The target is an IrrE N-terminal-like domain-containing protein from Thermoanaerobacteraceae.

Target sequence: MQLLVYTKDEIQKITKKLIKRTNSANPFKIAENLNVNVIECDLGSILGYYKYHKRNKYIIINQNLDEALKLIVCSHELGHAVLHARVNTPYLTKFTLFSENRIEKDANIFAMYVLQHLGKWNYYVFINILKLPETIIELDREALL

Starting minibinder: MEPFTITLSFEGAVIWMIKIIIALNARPGETSEEFLKRHPEIGKVVDQIMETLKELKAKGNKSDELKIKALRLLDKLIALADELN

In silico complex, binder last:
């Protein structure tokens, strides 16, 4: 089991390395570079889903989400693929995206850093959608411009 | 520039994952049918998934409850397959 304790700074370092390797902060491009299978389908009210089996990683995203939410969900599920590769996670809904357990919190911090580099950062998303506490959200004033 | 992704129906995505799980655990030359007979506990879960997908289709592919059931059964399938050597 790849159950690791991650600090916020460690997640940031991992995110920066992946973006440099991929030459992109687009989470779909990062997933492709890491050979993560990304599939879109109609999941109804479910936002997304990450699964792992015998070195194969699967991100499933609800095709009905707008493009901004697809990027948020893909970034979150990619966090699982990178940080918790061998841990199968429950499906993501609007209600479970806000989970405070360590694994989901790490994935949301990962998503925060990816979105910051992609240019989809804003305070509302991090507080209200990713449910990150304000003490974790360190504002980079240059990234806000 | 858009990254490459694949769009499938919900049924197609579930069946695709079942096929990959079988392929990763099958012996060389073993068909899916032979694999499922060799692992009847997995075969039962696959049957349950297929019945759930059939019921979902009968309801116009709009039941969140049945989609969640299929995904939970897929989780069970993966857990059983993870126990294989």
């Amino acid at each position: 089991m790849q159950l690791l304790v991650y600090t916020k700074d460690e997640i940031q370092k991992i995110t920066k390395k992946l973006i440099k390797r991929t030459n992109s902060a687009n989470p779909f491009k990062i997933a492709e570079n890491l050979n993560v299978n990304v599939i879109e389908c109609d999941l109804g009210s479910i936002l997304g889903y990450y699964k792992y089996h015998k070195r194969n990683k699967y991100i499933i995203i609800n095709q009905n989400l707008d493009e901004a939410l697809k990027l948020i969900v893909c970034s979150h599920e990619l966090g699982h693929a990178v940080l918790h590769a061998r841990v199968n996670t429950p499906y993501l809904t609007k209600f479970t995206l806000f989970s405070e357990n360590r694994i989901e919190k790490d994935a949301n911090i990962f998503a925060m850093y990816v979105l910051q580099h992609l240019g989809k950062w804003n305070y509302y998303v991090f507080i209200n959608i990713l449910k990150l506490p304000e003490t974790i959200i360190e504002l980079d004033r240059e990234a806000l411009l | 520039m858009e990254p490459f992704t694949i769009t499938l129906s919900f049924e197609g995505a579930v069946i695709w994952m079942i096929k990959i799980i079988i392929a990763l655990n099958a012996r060389p030359g073993e068909t899916s049918e032979e694999f499922l007979k060799r692992h009847p506990e997995i075969g039962k879960v696959v049957d349950q998934i297929m019945e759930t997908l059939k019921e979902l289709k009968a309801k116009g592919n709009k039941s969140d409850e049945l989609k969640i059931k299929a995904l939970r059964l897929l989780d069970k399938l993966i857990a059983l397959a993870d126990e294989l050597n």

Every structure here is predicted, and every binding outcome is inferred from those predictions rather than measured.

## Mutant 1: D82Y

Q: Is D82Y predicted to bind more strongly or more weakly than the starting design?

A: More weakly. D82, in binder helix 4, hydrogen-bonds to target H53. With tyrosine there, the binder has no reliable placement, so its new contacts are unknown. A small carboxylate may suit the histidine better than a bulky ring. The starting design remains the current lead.

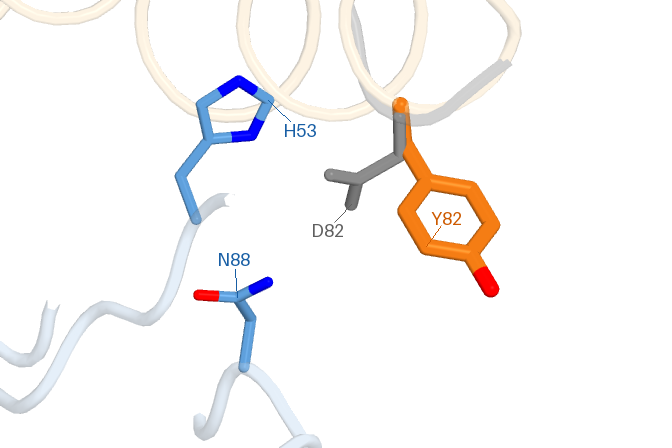
D82Y near target H53 and N88, with the old side chain gray, the new one orange and target residues blue. Only one of the repeated predictions is pictured each time, with dashes for its possible hydrogen bonds; the discussion ignores those that don't recur across predictions.

## Mutant 2: I6G

Q: Would I6G be worth keeping for binding purposes?

A: Yes, predicted binding improves greatly. I6, in the binder's strand, makes a backbone hydrogen bond with target E40, while G6 pairs with both V38 and E40. Binder F4 gains backbone hydrogen bonds to target N37 and V38, and binder P3 meets target N35, although binder T5 leaves target F28 and V38. Removing the side chain may let the strand pair more fully with the target's. This mutant becomes the current lead.

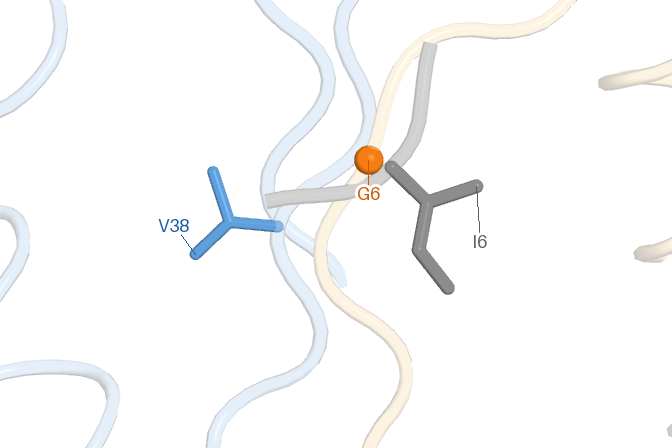
I6G beside target V38.

## Mutant 3: L8R

Q: Is L8R a gain, a loss or neutral for binding?

A: A large predicted loss. L8, in the loop after the binder's strand, rests against target I39 and pairs with the backbone of E40. The arginine mutant cannot be placed with confidence, plausibly because a charge is costly to bury against isoleucine. L8 stays.

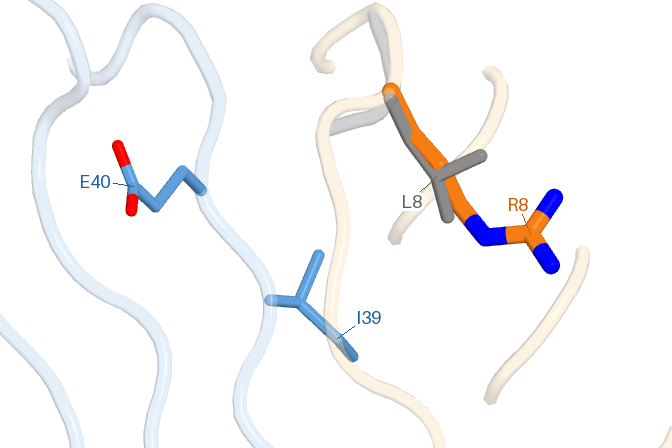
L8R with target I39 and E40.

## Mutant 4: N25E

Q: True or false: N25E makes this a weaker binder.

A: True, it is predicted to be weaker. N25, in binder helix 1, hydrogen-bonds to target H53 and K54. Glutamate keeps the H53 bond, touches both residues and forms a salt bridge with K54. Elsewhere, binder M17 gains target I60, while binder A13 loses target C41. The salt bridge looks attractive, and the contacts do not clearly explain the decline. N25 stays.

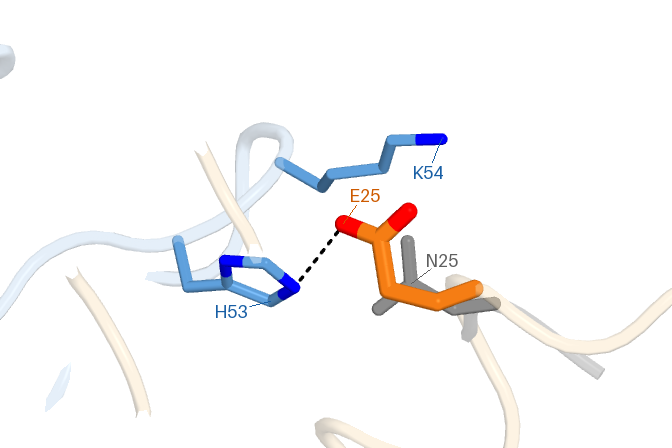
N25E with target H53 and K54.

## Mutant 5: N25L

Q: Does N25L weaken or strengthen the binder's grip?

A: It sharply weakens the predicted grip, and no dependable bound arrangement emerges. Leucine is close to asparagine in size, but its side chain cannot hydrogen-bond to target H53 or K54. Together with N25E, this suggests a preference for a neutral polar group. The current lead is unchanged.

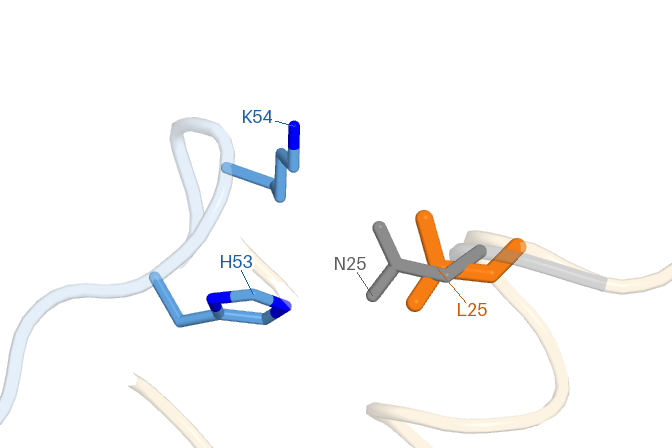
N25L beside target H53 and K54.

## Mutant 6: F4V

Q: Suppose F4V is introduced. What happens to binding?

A: It is expected to weaken. At this binder loop position, valine keeps phenylalanine's backbone hydrogen bonds to target N37 and V38 and still touches I39. Binder T7 loses contact with target E40. The smaller side chain may cover I39 less well, though the contacts leave the cause open. F4 stays.

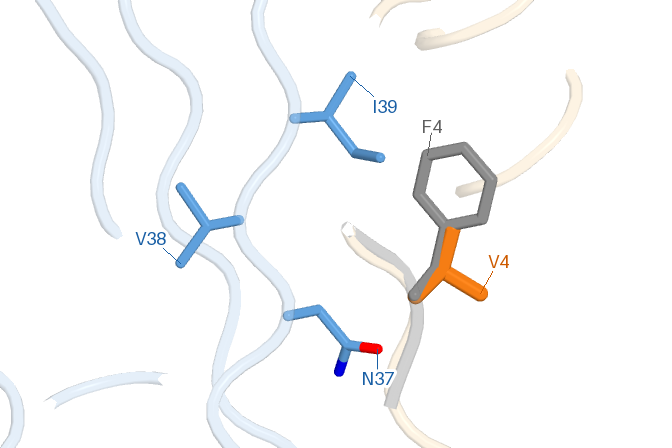
F4V with target N37, V38 and I39.

## Mutant 7: A81H

Q: Which better describes A81H: a stronger binder than the current lead, or a weaker one?

A: A weaker one, by prediction. A81, in binder helix 4, only grazes target H53, and histidine does no more. Binder I78 gains contact with H53, so the contacts offer no clear reason for the loss. The swap is dropped.

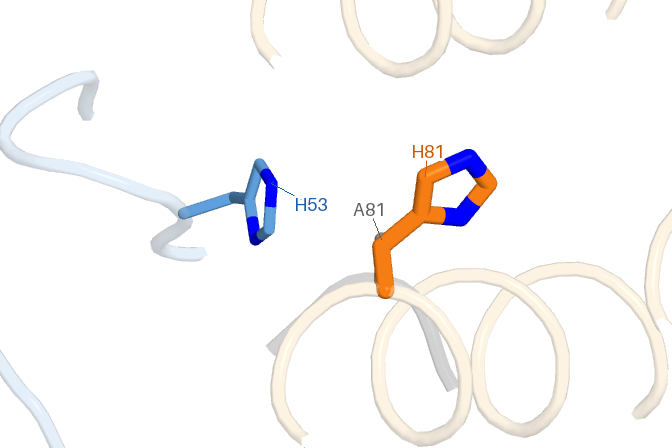
A81H near target H53.

## Mutant 8: F4R

Q: If F4R were adopted, would it be worth keeping?

A: Not especially; computed binding barely changes. Arginine retains the backbone pairing with target V38 but gives up the N37 bond and the I39 contact. Binder M17 gains target Y49, while binder T7 loses target E40. An aromatic ring appears dispensable here, but the current lead keeps F4.

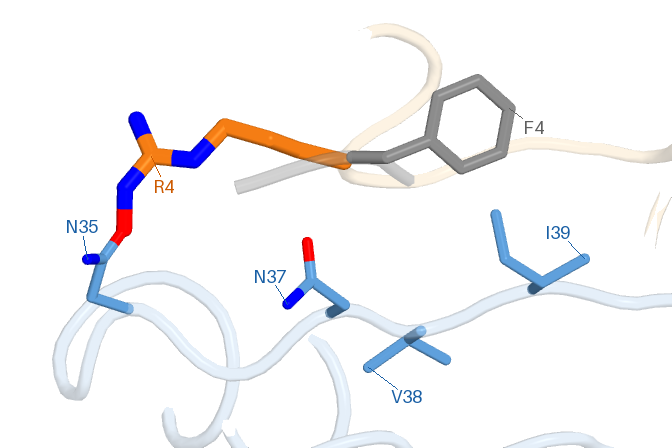
F4R with target N35, N37, V38 and I39.

## Mutant 9: D75Y

Q: Which label fits D75Y: gain, loss or neutral?

A: Loss, and predicted to be a large one. D75, in binder helix 4, hydrogen-bonds to target Y49 and forms a salt bridge with K51. The mutant yields no trustworthy complex. Tyrosine removes the charge and adds bulk, and either could be responsible. D75 stays.

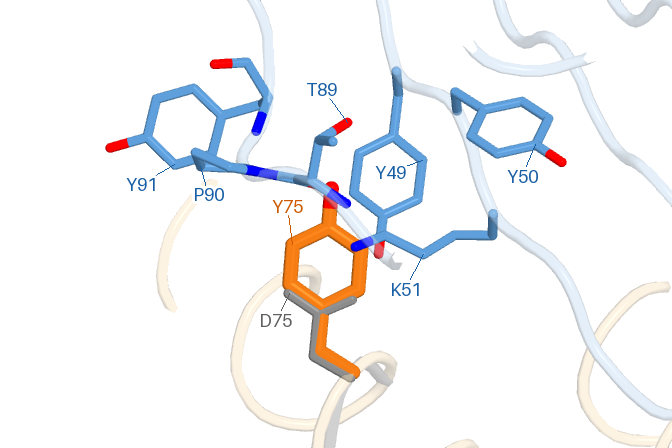
D75Y laid onto the earlier design's pose, near target Y49, K51 and Y91.

## Mutant 10: A81N

Q: True or false: A81N weakens binding to the target.

A: True, modelled binding declines. Alanine lightly brushes target H53, and asparagine just reaches H53 and K54. Binder I78 again gains contact with H53. The contacts do not explain the result, but both histidine and asparagine favor helices less than alanine does, which may matter here. A81 stays.

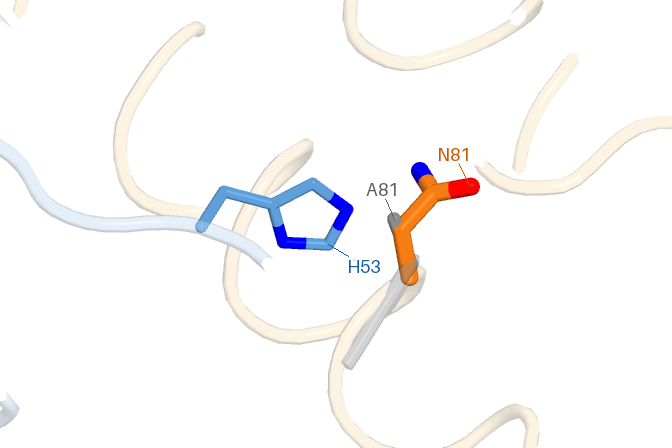
A81N near target H53.

## Mutant 11: W16F

Q: Does W16F strengthen or weaken the hold on the target?

A: Neither; the predicted hold is essentially unchanged. W16, in binder helix 1, lies against target N37, I39 and Y58. Phenylalanine loses N37 but keeps the other two, suggesting that one ring covers the hydrophobic surface adequately. The current lead retains W16.

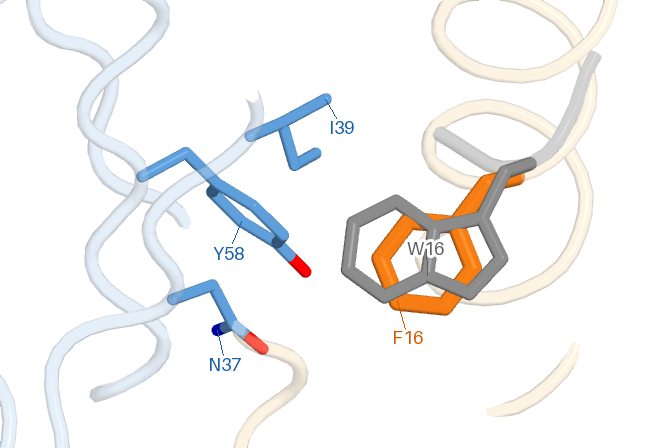
W16F with target N37, I39 and Y58.

## Mutant 12: L8F

Q: What would happen to binding if L8F were introduced?

A: It is predicted to weaken greatly. Like leucine, phenylalanine touches target I39 and pairs with the E40 backbone. However, binder F4 loses target I39, and binder T7 loses target E40. F4R sheds those same contacts at little cost, so they are an incomplete explanation. With L8R also faring badly, the site may need leucine's size and shape. L8 stays.

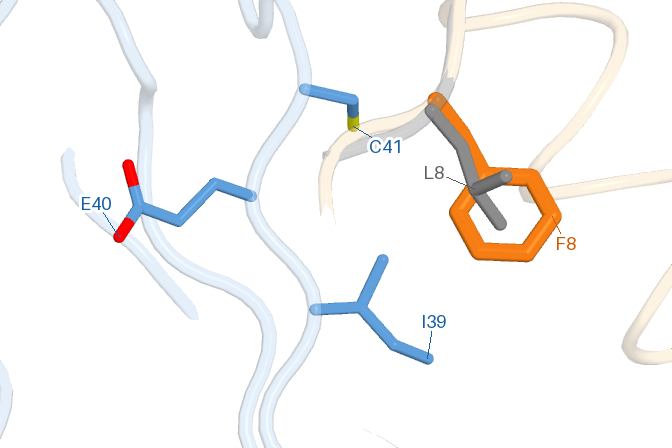
L8F with target I39, E40 and C41.

## Mutant 13: D64S

Q: Is D64S a stronger or a weaker binder than the current lead?

A: It is computed to be weaker. D64, in binder helix 4, hydrogen-bonds to both the backbone and the side chain of target S45. Serine keeps only the bond to the backbone, perhaps because its single hydroxyl cannot span both partners as a carboxylate can. D64 stays.

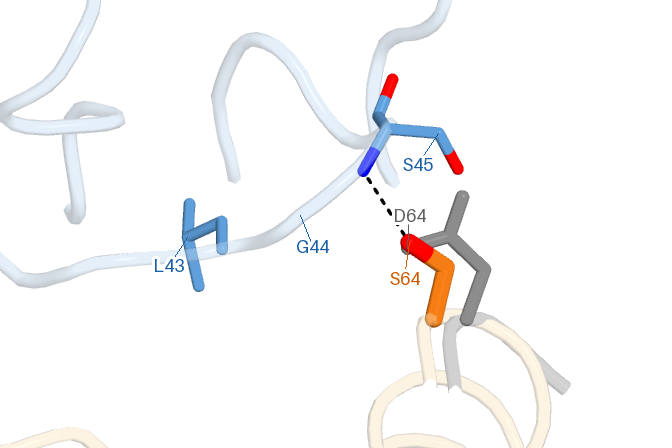
D64S beside target L43, G44 and S45.

## Mutant 14: I68K

Q: Is I68K worth keeping for binding purposes?

A: Yes, predicted binding improves. In binder helix 4, lysine lies against target I46 and Y91, just as isoleucine does. Binder L71 gains contact with Y91, while binder T7 loses target E40. Lysine's carbon chain may preserve the packing while its charged tip stays in water, though the source of the gain is uncertain. The current lead is now I6G/I68K.

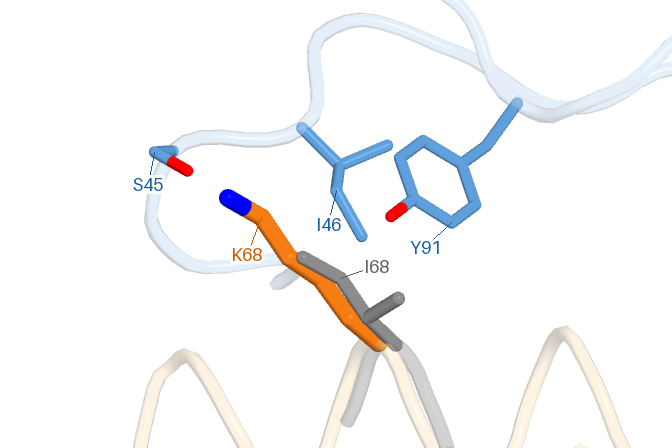
I68K with target S45, I46 and Y91.

## Mutant 15: T7V

Q: Does T7V count as a gain, a loss or neutral?

A: A large predicted loss. T7, in the binder's strand, makes only glancing contact with target E40 and Q63, yet the valine mutant has no convincing position on the target. The contacts do not account for this. Valine has nearly the same shape as threonine, so lost polarity is one possible cause. T7 stays.

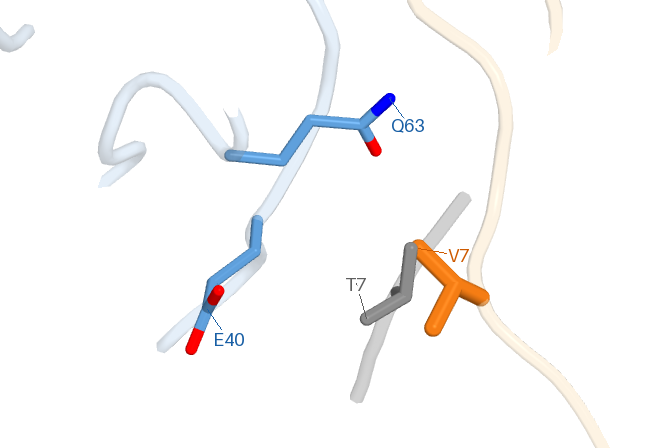
T7V laid onto the earlier design's pose, with target E40 and Q63.

## Mutant 16: M17V

Q: True or false: M17V makes the design a weaker binder.

A: True, it is predicted to be much weaker. M17, in binder helix 1, leans on target Y58. With valine, the binding geometry is too uncertain to read. A short, beta-branched side chain may fail to reach the ring and may also sit poorly in a helix. M17 stays.

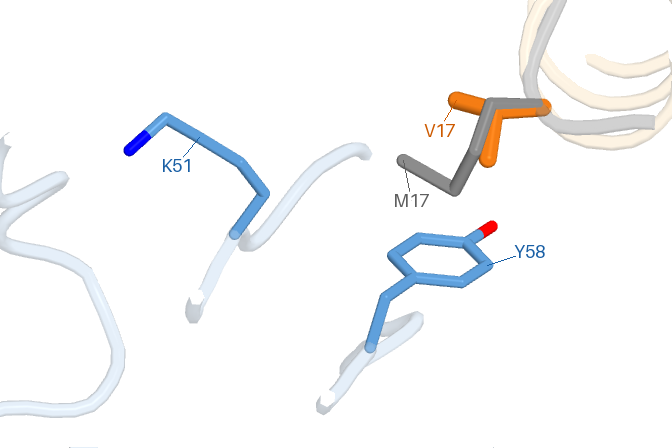
M17V laid onto the earlier design's pose, with target K51 and Y58.

## Mutant 17: I20H

Q: Does I20H loosen or tighten the binder's grip?

A: It tightens the predicted grip. I20, in binder helix 1, touches target Y58. Histidine keeps that contact, adds a hydrogen bond to Y58 and reaches N56. Binder L24 also shifts from target K54 to H53. A polar ring probably suits tyrosine because it can both pack and hydrogen-bond. The current lead becomes I6G/I20H/I68K.

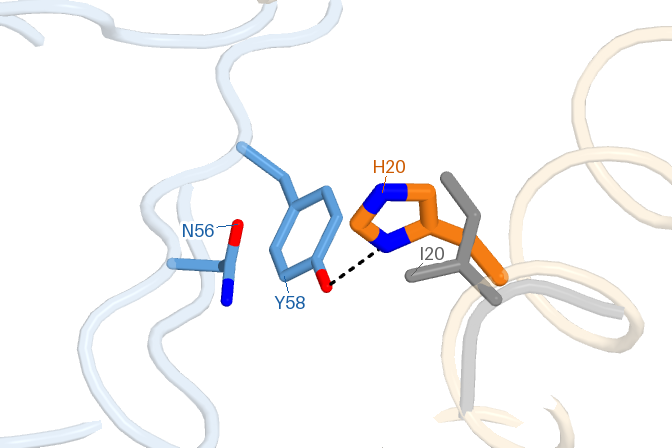
I20H with target N56 and Y58.

## Mutant 18: T7K

Q: Suppose the binder carries T7K. What happens to its binding?

A: Little change is expected. Threonine only skims target E40 and Q63, whereas lysine settles against E40 but brings its positive charge near target K70. These effects may cancel. Alongside T7V, the result fits a preference for polarity here. The swap is not carried forward.

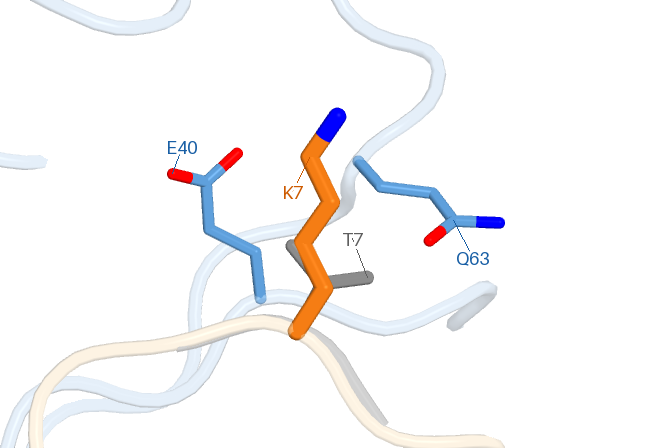
T7K with target E40 and Q63.

## The final design and what this target wants

The best design overall is I6G/I20H/I68K. It has a confidently modelled interface and is predicted to bind far better than the start.

Final sequence: MEPFTGTLSFEGAVIWMIKHIIALNARPGETSEEFLKRHPEIGKVVDQIMETLKELKAKGNKSDELKKKALRLLDKLIALADELN

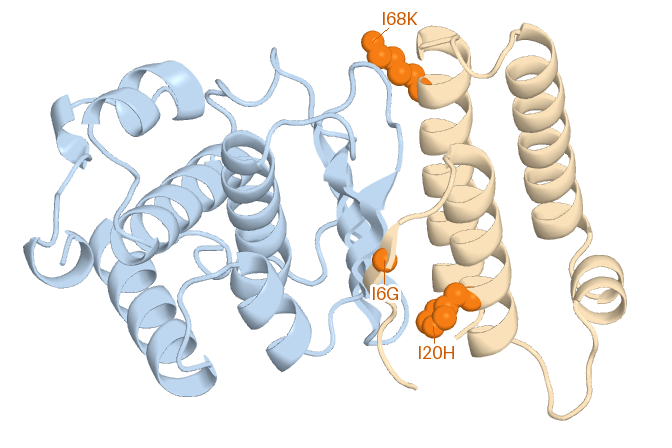
The whole final complex, with the target pale blue, the binder pale orange and the side chains that differ from the start as orange spheres.

The predictions favor a binder that pairs its backbone with the target strand around V38 and E40, using binder positions 4, 6 and 8. Glycine does much better than isoleucine at 6, and leucine much better than arginine or phenylalanine at 8. Position 4 accepts phenylalanine or arginine, and position 7 threonine or lysine, while valine is disfavored at both.

In binder helix 1, the models favor an aromatic ring at 16 over target I39 and Y58, methionine rather than valine at 17, and a hydrogen-bonding histidine at 20 beside target N56 and Y58. At 25, neutral asparagine suits target H53 and K54 better than glutamate or leucine.

In binder helix 4, they favor aspartates at 64, 75 and 82, facing target S45, the Y49 and K51 pair, and H53 respectively. Lysine is preferred to isoleucine at 68, against target I46 and Y91. The predictions argue against shortening D64 to serine, replacing D75 or D82 with tyrosine, or trading the small A81 for histidine or asparagine.